Designing a minibinder against an acyl-CoA thioesterase

The target is an acyl-CoA thioesterase from Pseudomonadota. Its site comprises the exposed edge and face of a beta sheet, with neighbouring helices and loops.

Target sequence: MDAKVEGDGRAGAKTIFRHRIHVRWADCDPALIAYTGRIPNFALEAIDAWWQAHVGDGWYELNLDRNVGTPFVHMSLDFRAPVTPRHVLSCEVRLLKLGESSVRFRVVGFQDDTLCFEGEFVCVFVEAKSFRKQAAPADIRALIGPLAVSG

Starting binder, 64 residues: GFRPLRLTIVPKEKFDIDDVDDQLDDEKLRRYSFDPGSILPFSSAILKNFEVKLEPLTEEEIRR

Folding the sequences together gives this model.
Amino acid sequence: MDAKVEGDGRAGAKTIFRHRIHVRWADCDPALIAYTGRIPNFALEAIDAWWQAHVGDGWYELNLDRNVGTPFVHMSLDFRAPVTPRHVLSCEVRLLKLGESSVRFRVVGFQDDTLCFEGEFVCVFVEAKSFRKQAAPADIRALIGPLAVSG
Amino acid sequence: GFRPLRLTIVPKEKFDIDDVDDQLDDEKLRRYSFDPGSILPFSSAILKNFEVKLEPLTEEEIRR
Repeated sequence: MDAKVEGDGRAGAKTIFRHRIHVRWADCDPALIAYTGRIPNFALEAIDAWWQAHVGDGWYELNLDRNVGTPFVHMSLDFRAPVTPRHVLSCEVRLLKLGESSVRFRVVGFQDDTLCFEGEFVCVFVEAKSFRKQAAPADIRALIGPLAVSG
Repeated sequence: GFRPLRLTIVPKEKFDIDDVDDQLDDEKLRRYSFDPGSILPFSSAILKNFEVKLEPLTEEEIRR
């Protein structure tokens, strides 16, 4: 299910991508909140949607059609409030840094005005078939480089 | 019930996360990376080469 890129018109918001997720009963433990182990999958889904929105290809097409993989080497997530099926989960994805071969993302999950989780993910460009590290492909760098957050 | 927590998944070999480009060659990436888009990125296979920590957030971190 593809997400749409949305800008909300605020200063700085034009670089913030949002992906909406419908949390399902099957995602929840007996306490009727999403399993903690499911939260990383929501964040990863949002990053996949981010690739689709900004490059035109998500992970499936990048790996299979373009021979571009982005395996992860780091993940950190703070779980700040429960995620439930009662509300749509809105995930913001920001590109924090684009290195020669690496990409650093920030992901933040909200339900209404409640901050549910936030974290950072680092991945590295490889050739998908050979698993050899590669520089960010030139066309991808042109598309996403302007999105990197200035420090 | 719910408890505010921090999950970190980092390679067992130490890298400076701010200089990843210079520290990970092909061999290290094969050992110290996991695929994006995996529905099960936190399987027991990923734990082999990664340190997984689950820690309570401090009161200051909760307010941050």

All structures and binding outcomes here are computed predictions, with no measurement behind them. Each variant mutates the template, the best binder so far. Mutated residues are the binder's, and the partners they contact are the target's.

1. Problem: Are leucine 5 to glutamate, leucine 24 to phenylalanine and arginine 30 to lysine expected to increase affinity? Leu5 pairs backbones with target Phe79, Leu24 touches Val73 and Lys133, and Arg30 meets Ser130 and Phe131. Solution: Yes, an increase is expected, and this becomes the template. The new residues keep these contacts except the Ser130 hydrogen bond, while binder Phe15, Ile17 and Val20 gain packing. The larger ring may help settle their loop.

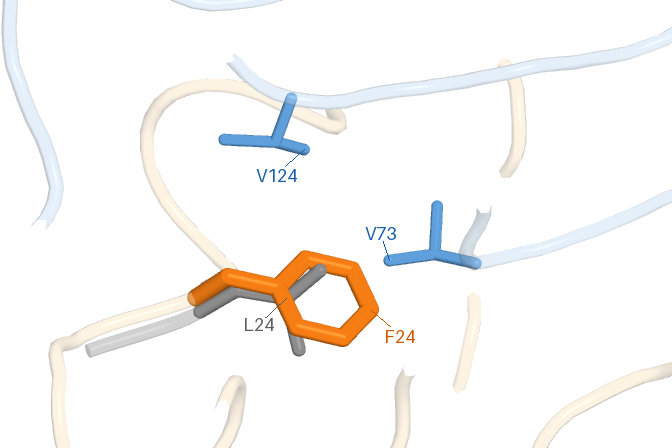
Leucine 24 to phenylalanine near Val73 and Val124, with the old side chain gray, the new orange and target residues blue. The close-ups each come from a single predicted structure, whose polar contacts are dashed; the text counts only contacts that most of the models share.

2. Problem: How do leucine 29 to serine and phenylalanine 34 to lysine alter the interaction? Helical Leu29 rests against target Val124 and Lys133, while Phe34 packs and pairs backbones with Phe72. Solution: The predicted interaction is greatly diminished. Ser29 shifts to Phe131, and Lys34 finds no lasting partner. Losing two hydrophobic anchors is the likely cost.

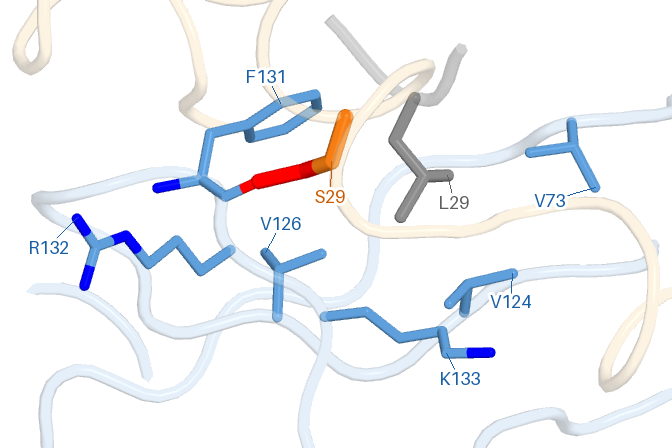
Leucine 29 to serine beside target Val124, Phe131 and Lys133.

3. Problem: Could aspartate 21 to lysine and leucine 40 to valine weaken the interaction? Asp21 hydrogen-bonds to the target backbone from Glu100 to Ser102, and Leu40 touches Gly37. Solution: Yes, weakening is predicted. Lys21 keeps only a backbone bond to Lys133, and Val40 disengages. Lysine probably cannot replace a carboxylate that accepts hydrogen bonds from backbone amides.

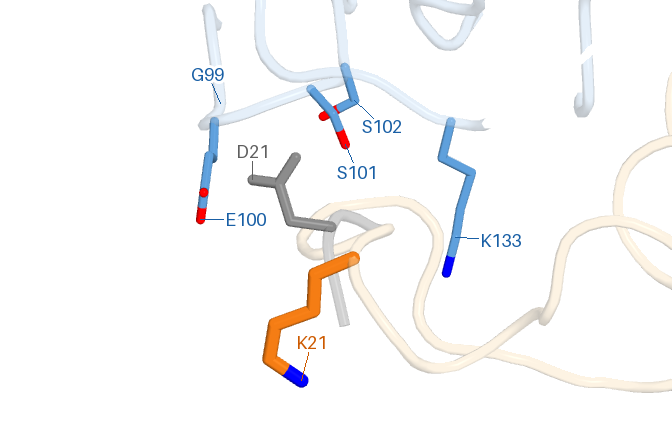
Aspartate 21 to lysine beside target Glu100, Ser101 and Ser102.

4. Problem: Consider phenylalanine 15 to histidine, proline 36 to arginine and glutamate 61 to phenylalanine. Phe15 touches target His74, Pro36 lies against Trp59 and Phe72, and Glu61's backbone bonds to Arg80. Do they raise, lower or preserve binding? Solution: They lower predicted binding sharply. Arg36 trades the aromatic pair for Leu44, and the other two hardly reach the target. Any of these losses could contribute.

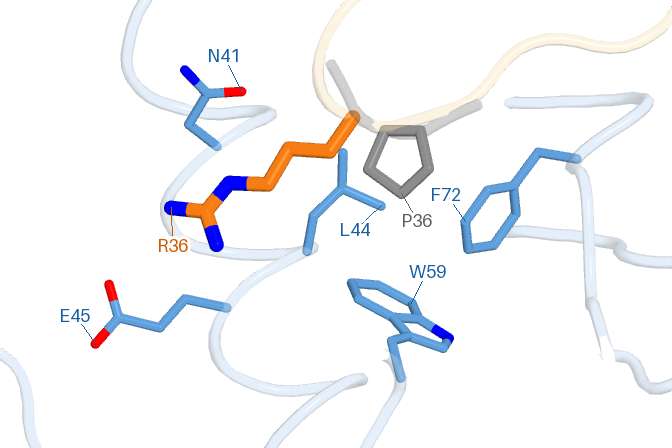
Proline 36 to arginine near target Leu44, Trp59 and Phe72.

5. Problem: Are phenylalanine 2 to tryptophan and leucine 40 to asparagine expected to increase affinity? Phe2 covers target Ile33 and Phe79 through Pro82, and Leu40 touches Gly37. Solution: Yes, an increase is expected, and both carry forward. Trp2 keeps the same partners, Asn40 lets go, and binder Ile39 gains a backbone bond to target Asn41. The broader indole may cover its patch better, though neither mutation is tested alone.

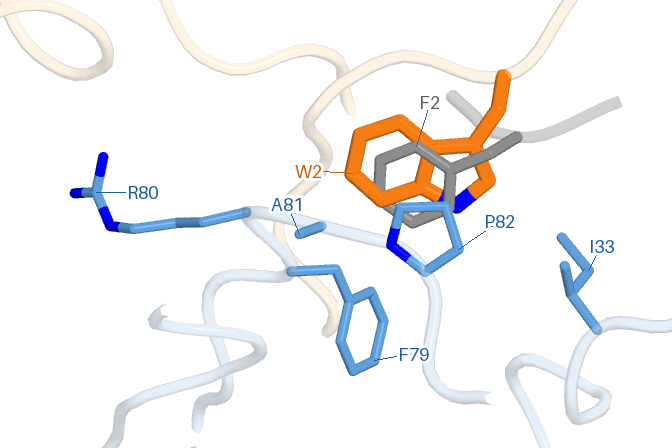
Phenylalanine 2 to tryptophan near target Ile33, Phe79 and Pro82.

6. Problem: How do isoleucine 9 to tyrosine and phenylalanine 34 to leucine alter the interaction? Strand residue Ile9 bonds through its backbone to target His74 and Met75, and Phe34 lies against Phe72 and Met75. Solution: The modelled interaction is much diminished. Backbone pairing survives, but Tyr9 loses the His74 bond and Leu34 the Phe72 packing. Side-chain shape around Met75 probably matters alongside hydrophobicity.

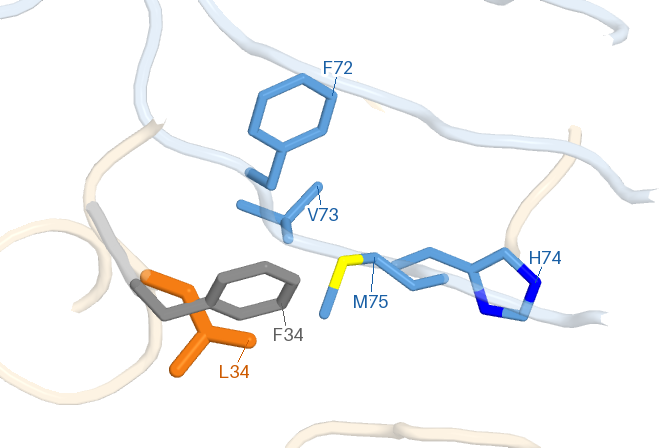
Phenylalanine 34 to leucine beside target Phe72 and Met75.

7. Problem: Could threonine 8 to glycine, isoleucine 17 to leucine and aspartate 21 to threonine weaken the interaction? Thr8 touches target Ser76, Ile17 meets His74, Arg104 and Val122, and Asp21 grips the Glu100 loop. Solution: Yes, severe weakening is predicted. The binder cannot be placed reliably, so its contacts offer no explanation. A more flexible strand and the missing carboxylate are plausible causes.

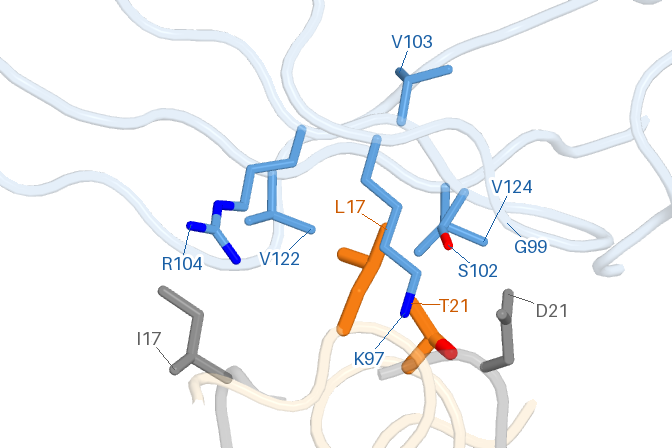
Aspartate 21 to threonine and isoleucine 17 to leucine, with target Ser102, Arg104 and Val122.

8. Problem: Consider glutamate 5 to aspartate and isoleucine 9 to serine. These strand positions pair with target Phe79 and Met75, and Ile9 also bonds to His74. Does binding rise, fall or hold? Solution: Predicted binding falls steeply. Both pairings persist and Ser9 still touches Met75, but the His74 bond goes. Both replacements favor strands less, which may destabilize the paired edge.

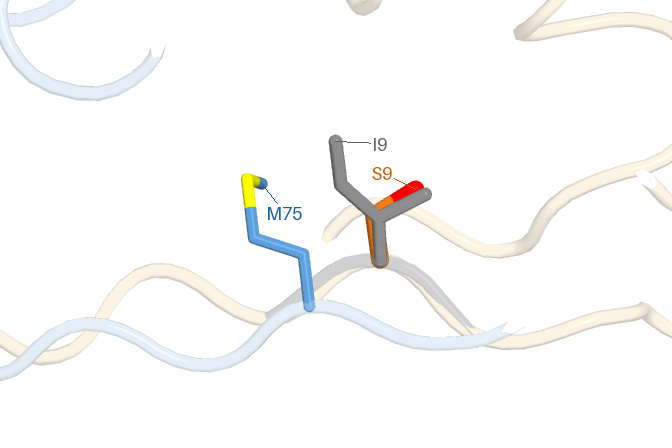
Isoleucine 9 to serine beside target Met75.

9. Problem: Is leucine 57 to lysine expected to increase affinity? This loop leucine leans on target Asp78 and Arg80. Solution: No; a large decrease is expected. Lys57 forms a salt bridge with Asp78 but brings its positive charge near Arg80, which loses its bond to binder Glu61. Repulsion and lost packing seem to outweigh the new bridge.

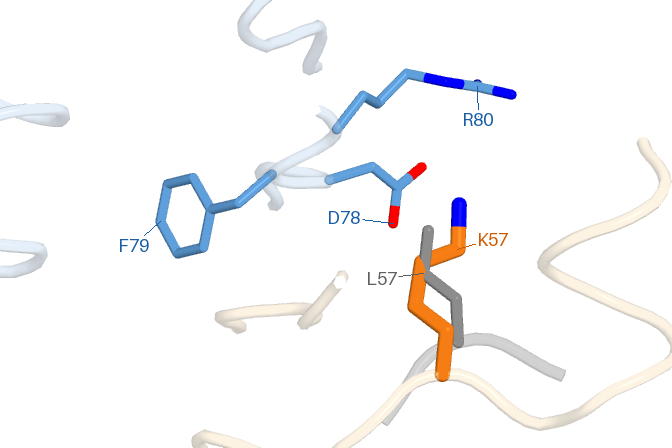
Leucine 57 to lysine beside target Asp78 and Arg80.

10. Problem: How do isoleucine 17 to tyrosine, phenylalanine 50 to lysine and arginine 64 to isoleucine alter the interaction? Ile17 meets target His74, Arg104 and Val122, Phe50 grazes Phe72 and Val73, and Arg64 sits near the like-charged Arg80. Solution: The computed interaction is greatly diminished. Tyr17 adds a hydrogen bond to His74, Lys50 disengages and Ile64 brushes Arg80. The cost may partly lie with binder Asp18, whose salt bridge to target Arg104 breaks.

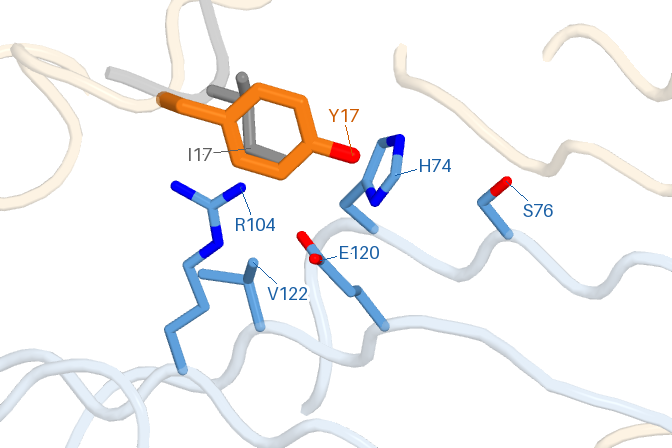
Isoleucine 17 to tyrosine among target His74, Arg104 and Val122.

11. Problem: Could phenylalanine 24 to leucine and proline 41 to glycine weaken the interaction? Phe24 contacts target Val73 and Lys133, and Pro41 rests on Gly37. Solution: Yes, it is predicted to weaken. Leu24 keeps both partners, but Gly41 loses its contact, and binder Pro11, Phe15 and Ile17 shed packing. Smaller side chains may leave both loops less firmly seated.

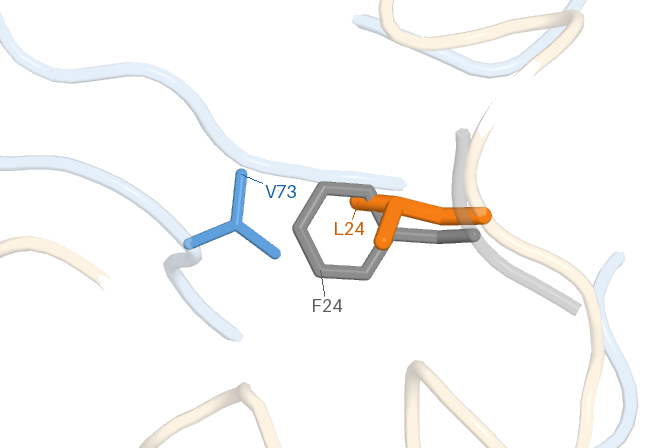
Phenylalanine 24 to leucine beside target Val73.

12. Problem: Consider aspartate 21 to proline. Asp21 bonds to the target backbone from Glu100 to Ser102 and to both serine side chains there. Does this raise, lower or preserve binding? Solution: It lowers predicted binding. Pro21 touches the serines and retains the backbone bond to Lys133, but the other hydrogen bonds vanish. As a lone mutation, it suggests that packing cannot replace this polar network.

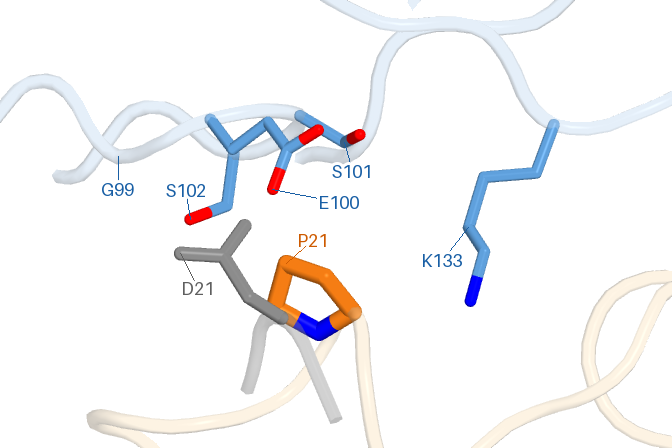
Aspartate 21 to proline near target Ser101, Ser102 and Lys133.

13. Problem: Is phenylalanine 34 to histidine expected to increase affinity? Phe34 pairs backbones with target Phe72 and nestles against it and Met75. Solution: No; a large decrease is expected. His34 holds no stable contact, and binder Ser33 and Pro36 leave target Pro71 and Phe72. A smaller, polar ring apparently cannot anchor this loop on a hydrophobic surface.

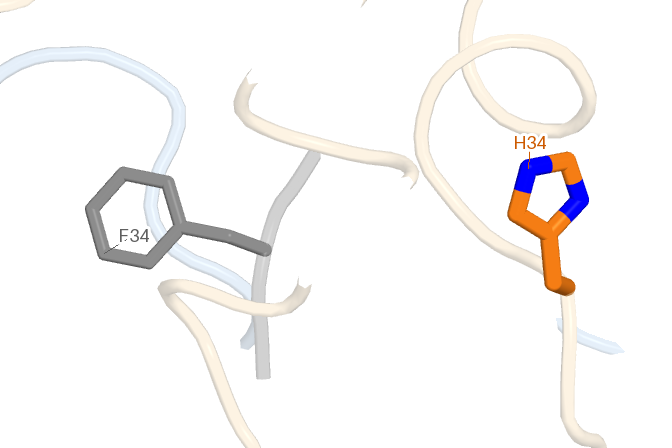
Phenylalanine 34 to histidine, with the old binder overlaid on the new pose.

14. Problem: How does isoleucine 39 to leucine alter the interaction? Ile39 touches Pro40 and Leu44 on a target helix, and its backbone bonds to Asn41. Solution: The predicted interaction is enhanced, and this becomes the template. Leu39 keeps Asn41 and Leu44 but gives up Pro40. The contacts do not explain the gain; perhaps leucine's branching suits the loop better.

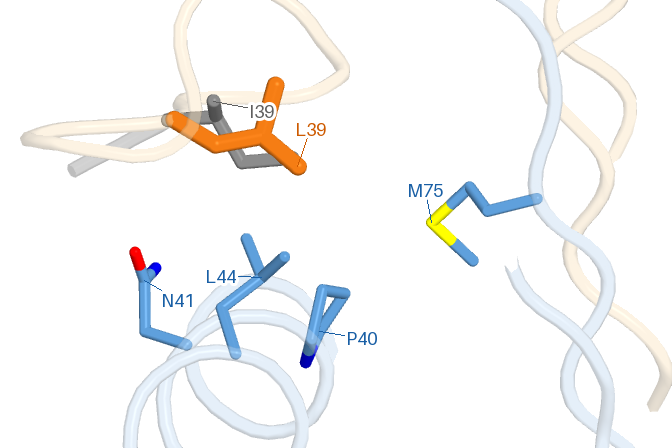
Isoleucine 39 to leucine near target Pro40, Asn41 and Leu44.

15. Problem: Could isoleucine 9 to valine, isoleucine 17 to valine and valine 20 to proline weaken the interaction? Ile9 meets target His74 and Met75, Ile17 touches Arg104 and Val122, and Val20 touches Ser102 and Val122. Solution: Yes, weakening is expected. Val9 loses the His74 bond, Val17 moves to Val124 and Lys133, and Pro20 detaches. Binder Asp18 leaves target Arg104 for the Glu100 loop, suggesting an unfavorable slip along the sheet.

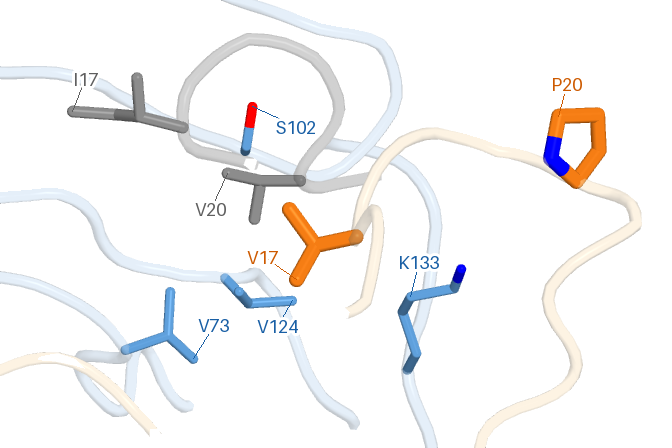
Isoleucine 17 to valine and valine 20 to proline, overlaid near target Ser102, Val124 and Lys133.

16. Problem: Consider phenylalanine 24 to valine and lysine 30 to glutamine. The old side chains lie against target Val73 and Phe131, respectively. Does binding rise, fall or hold? Solution: Modelled binding falls. Val24 retains only its backbone bond to Lys133, and Gln30 merely skims Ser130 and Phe131. Both may be too short to pack well.

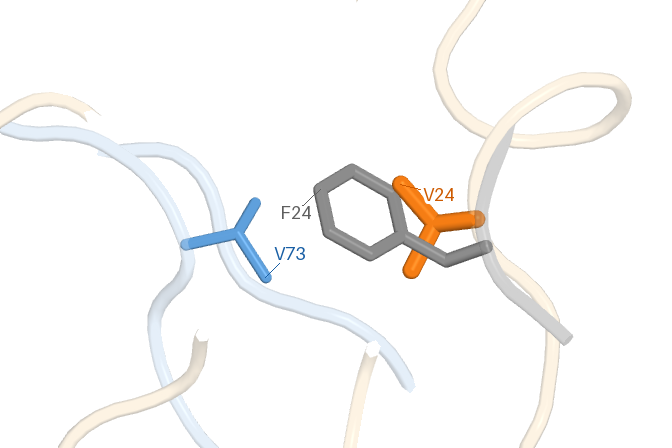
Phenylalanine 24 to valine beside target Val73.

17. Problem: Are leucine 7 to methionine, phenylalanine 24 to leucine and glutamate 61 to arginine expected to increase affinity? Leu7 packs among target Pro40, Met75 and Phe79, Phe24 touches Val73, and Glu61's backbone bonds to Arg80. Solution: No; a decrease is expected. Of these contacts only Pro40 is lost, but binder Phe15, Ile17 and Val20 lose the packing gained in variant 1. This again hints that Phe24 supports their loop.

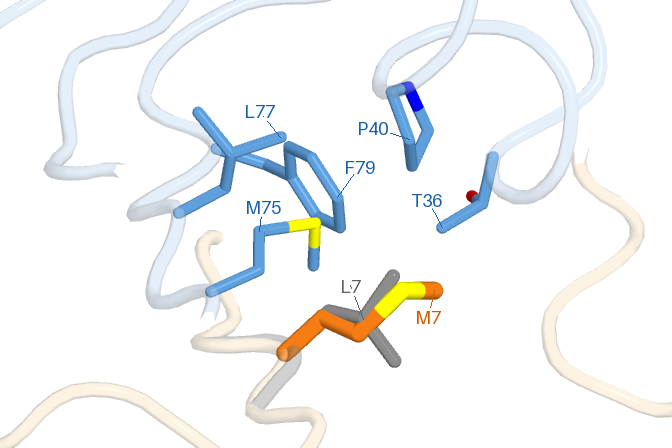
Leucine 7 to methionine among target Pro40, Met75 and Phe79.

18. Problem: How do valine 10 to threonine and valine 20 to proline alter the interaction? Val10 grazes target His74, and Val20 rests on Ser102 and Val122. Solution: The computed interaction is diminished. Thr10 gains a hydrogen bond to His74, but Pro20 detaches and binder Ile17 slides toward target Val124. As in variant 15, proline's constrained backbone may displace the loop.

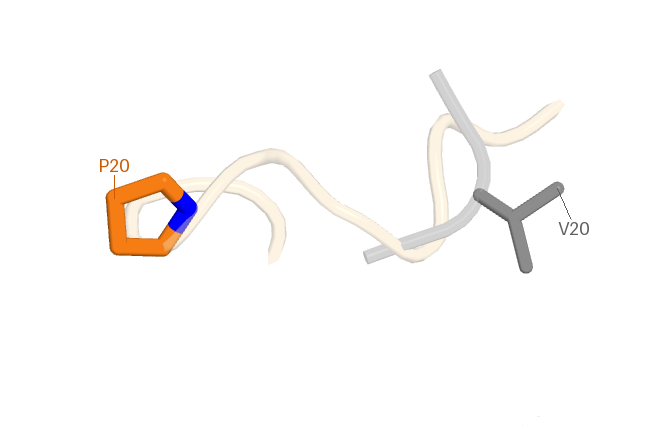
Valine 20 to proline, with the old binder overlaid on the new pose.

19. Problem: Could phenylalanine 50 to tryptophan weaken the interaction? Phe50, on the binder's second strand, only brushes target Phe72 and Val73. Solution: Yes, strong weakening is predicted. Trp50 packs against Val73, yet binder Phe15, Leu39 and Leu54 lose contacts with target His74, Asn41 and Thr36, respectively. The bulkier ring may disturb how the binder sits.

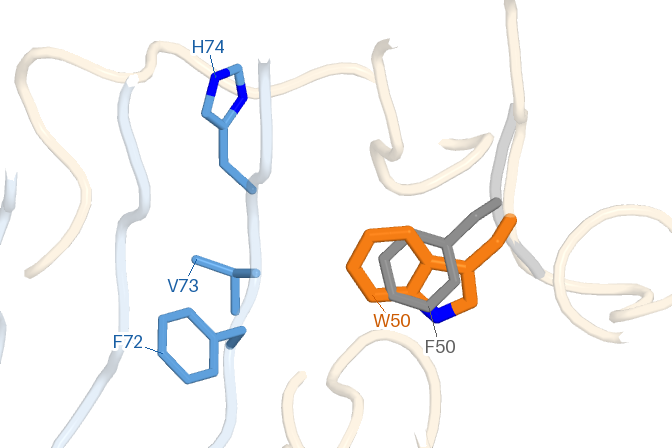
Phenylalanine 50 to tryptophan near target Phe72, Val73 and His74.

The best design is variant 14, predicted to bind far better than the start. It carries Trp2, Glu5, Phe24, Lys30, Leu39 and Asn40.

Final sequence: GWRPERLTIVPKEKFDIDDVDDQFDDEKLKRYSFDPGSLNPFSSAILKNFEVKLEPLTEEEIRR

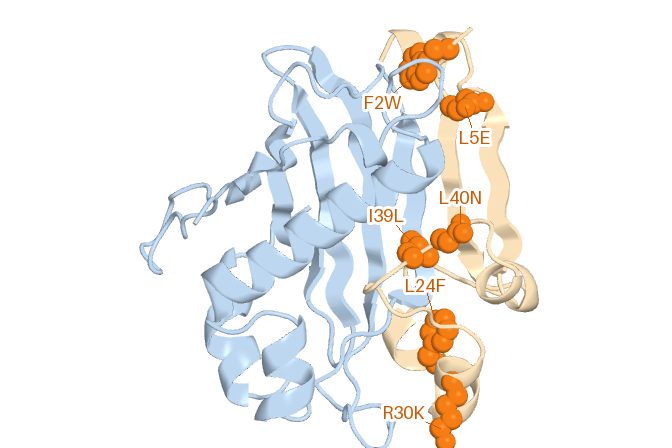
The final complex, with the target pale blue, the binder pale orange and side chains that differ from the start as orange spheres.

The predictions favor a binder strand paired along target Met75 to Phe79, with aliphatic Leu7 and Ile9 packing beside it. Single mutations support binder Phe34 against target Phe72, the Asp21 carboxylate in the target's Glu100 loop, uncharged Leu57 beside target Asp78 and Arg80, and Leu39 on target Leu44. They also favor phenylalanine over tryptophan at binder position 50. Support for the binder's aromatic Trp2 and Phe24, and for Ile17, Val20 and Pro36 as hydrophobic contacts, comes only from combined mutations.

The predictions disfavor polar or smaller side chains at binder position 34, lysine at 57, proline at 21 and probably proline at 20. A new hydrogen bond or salt bridge is no assurance of better predicted binding when existing contacts are lost with it.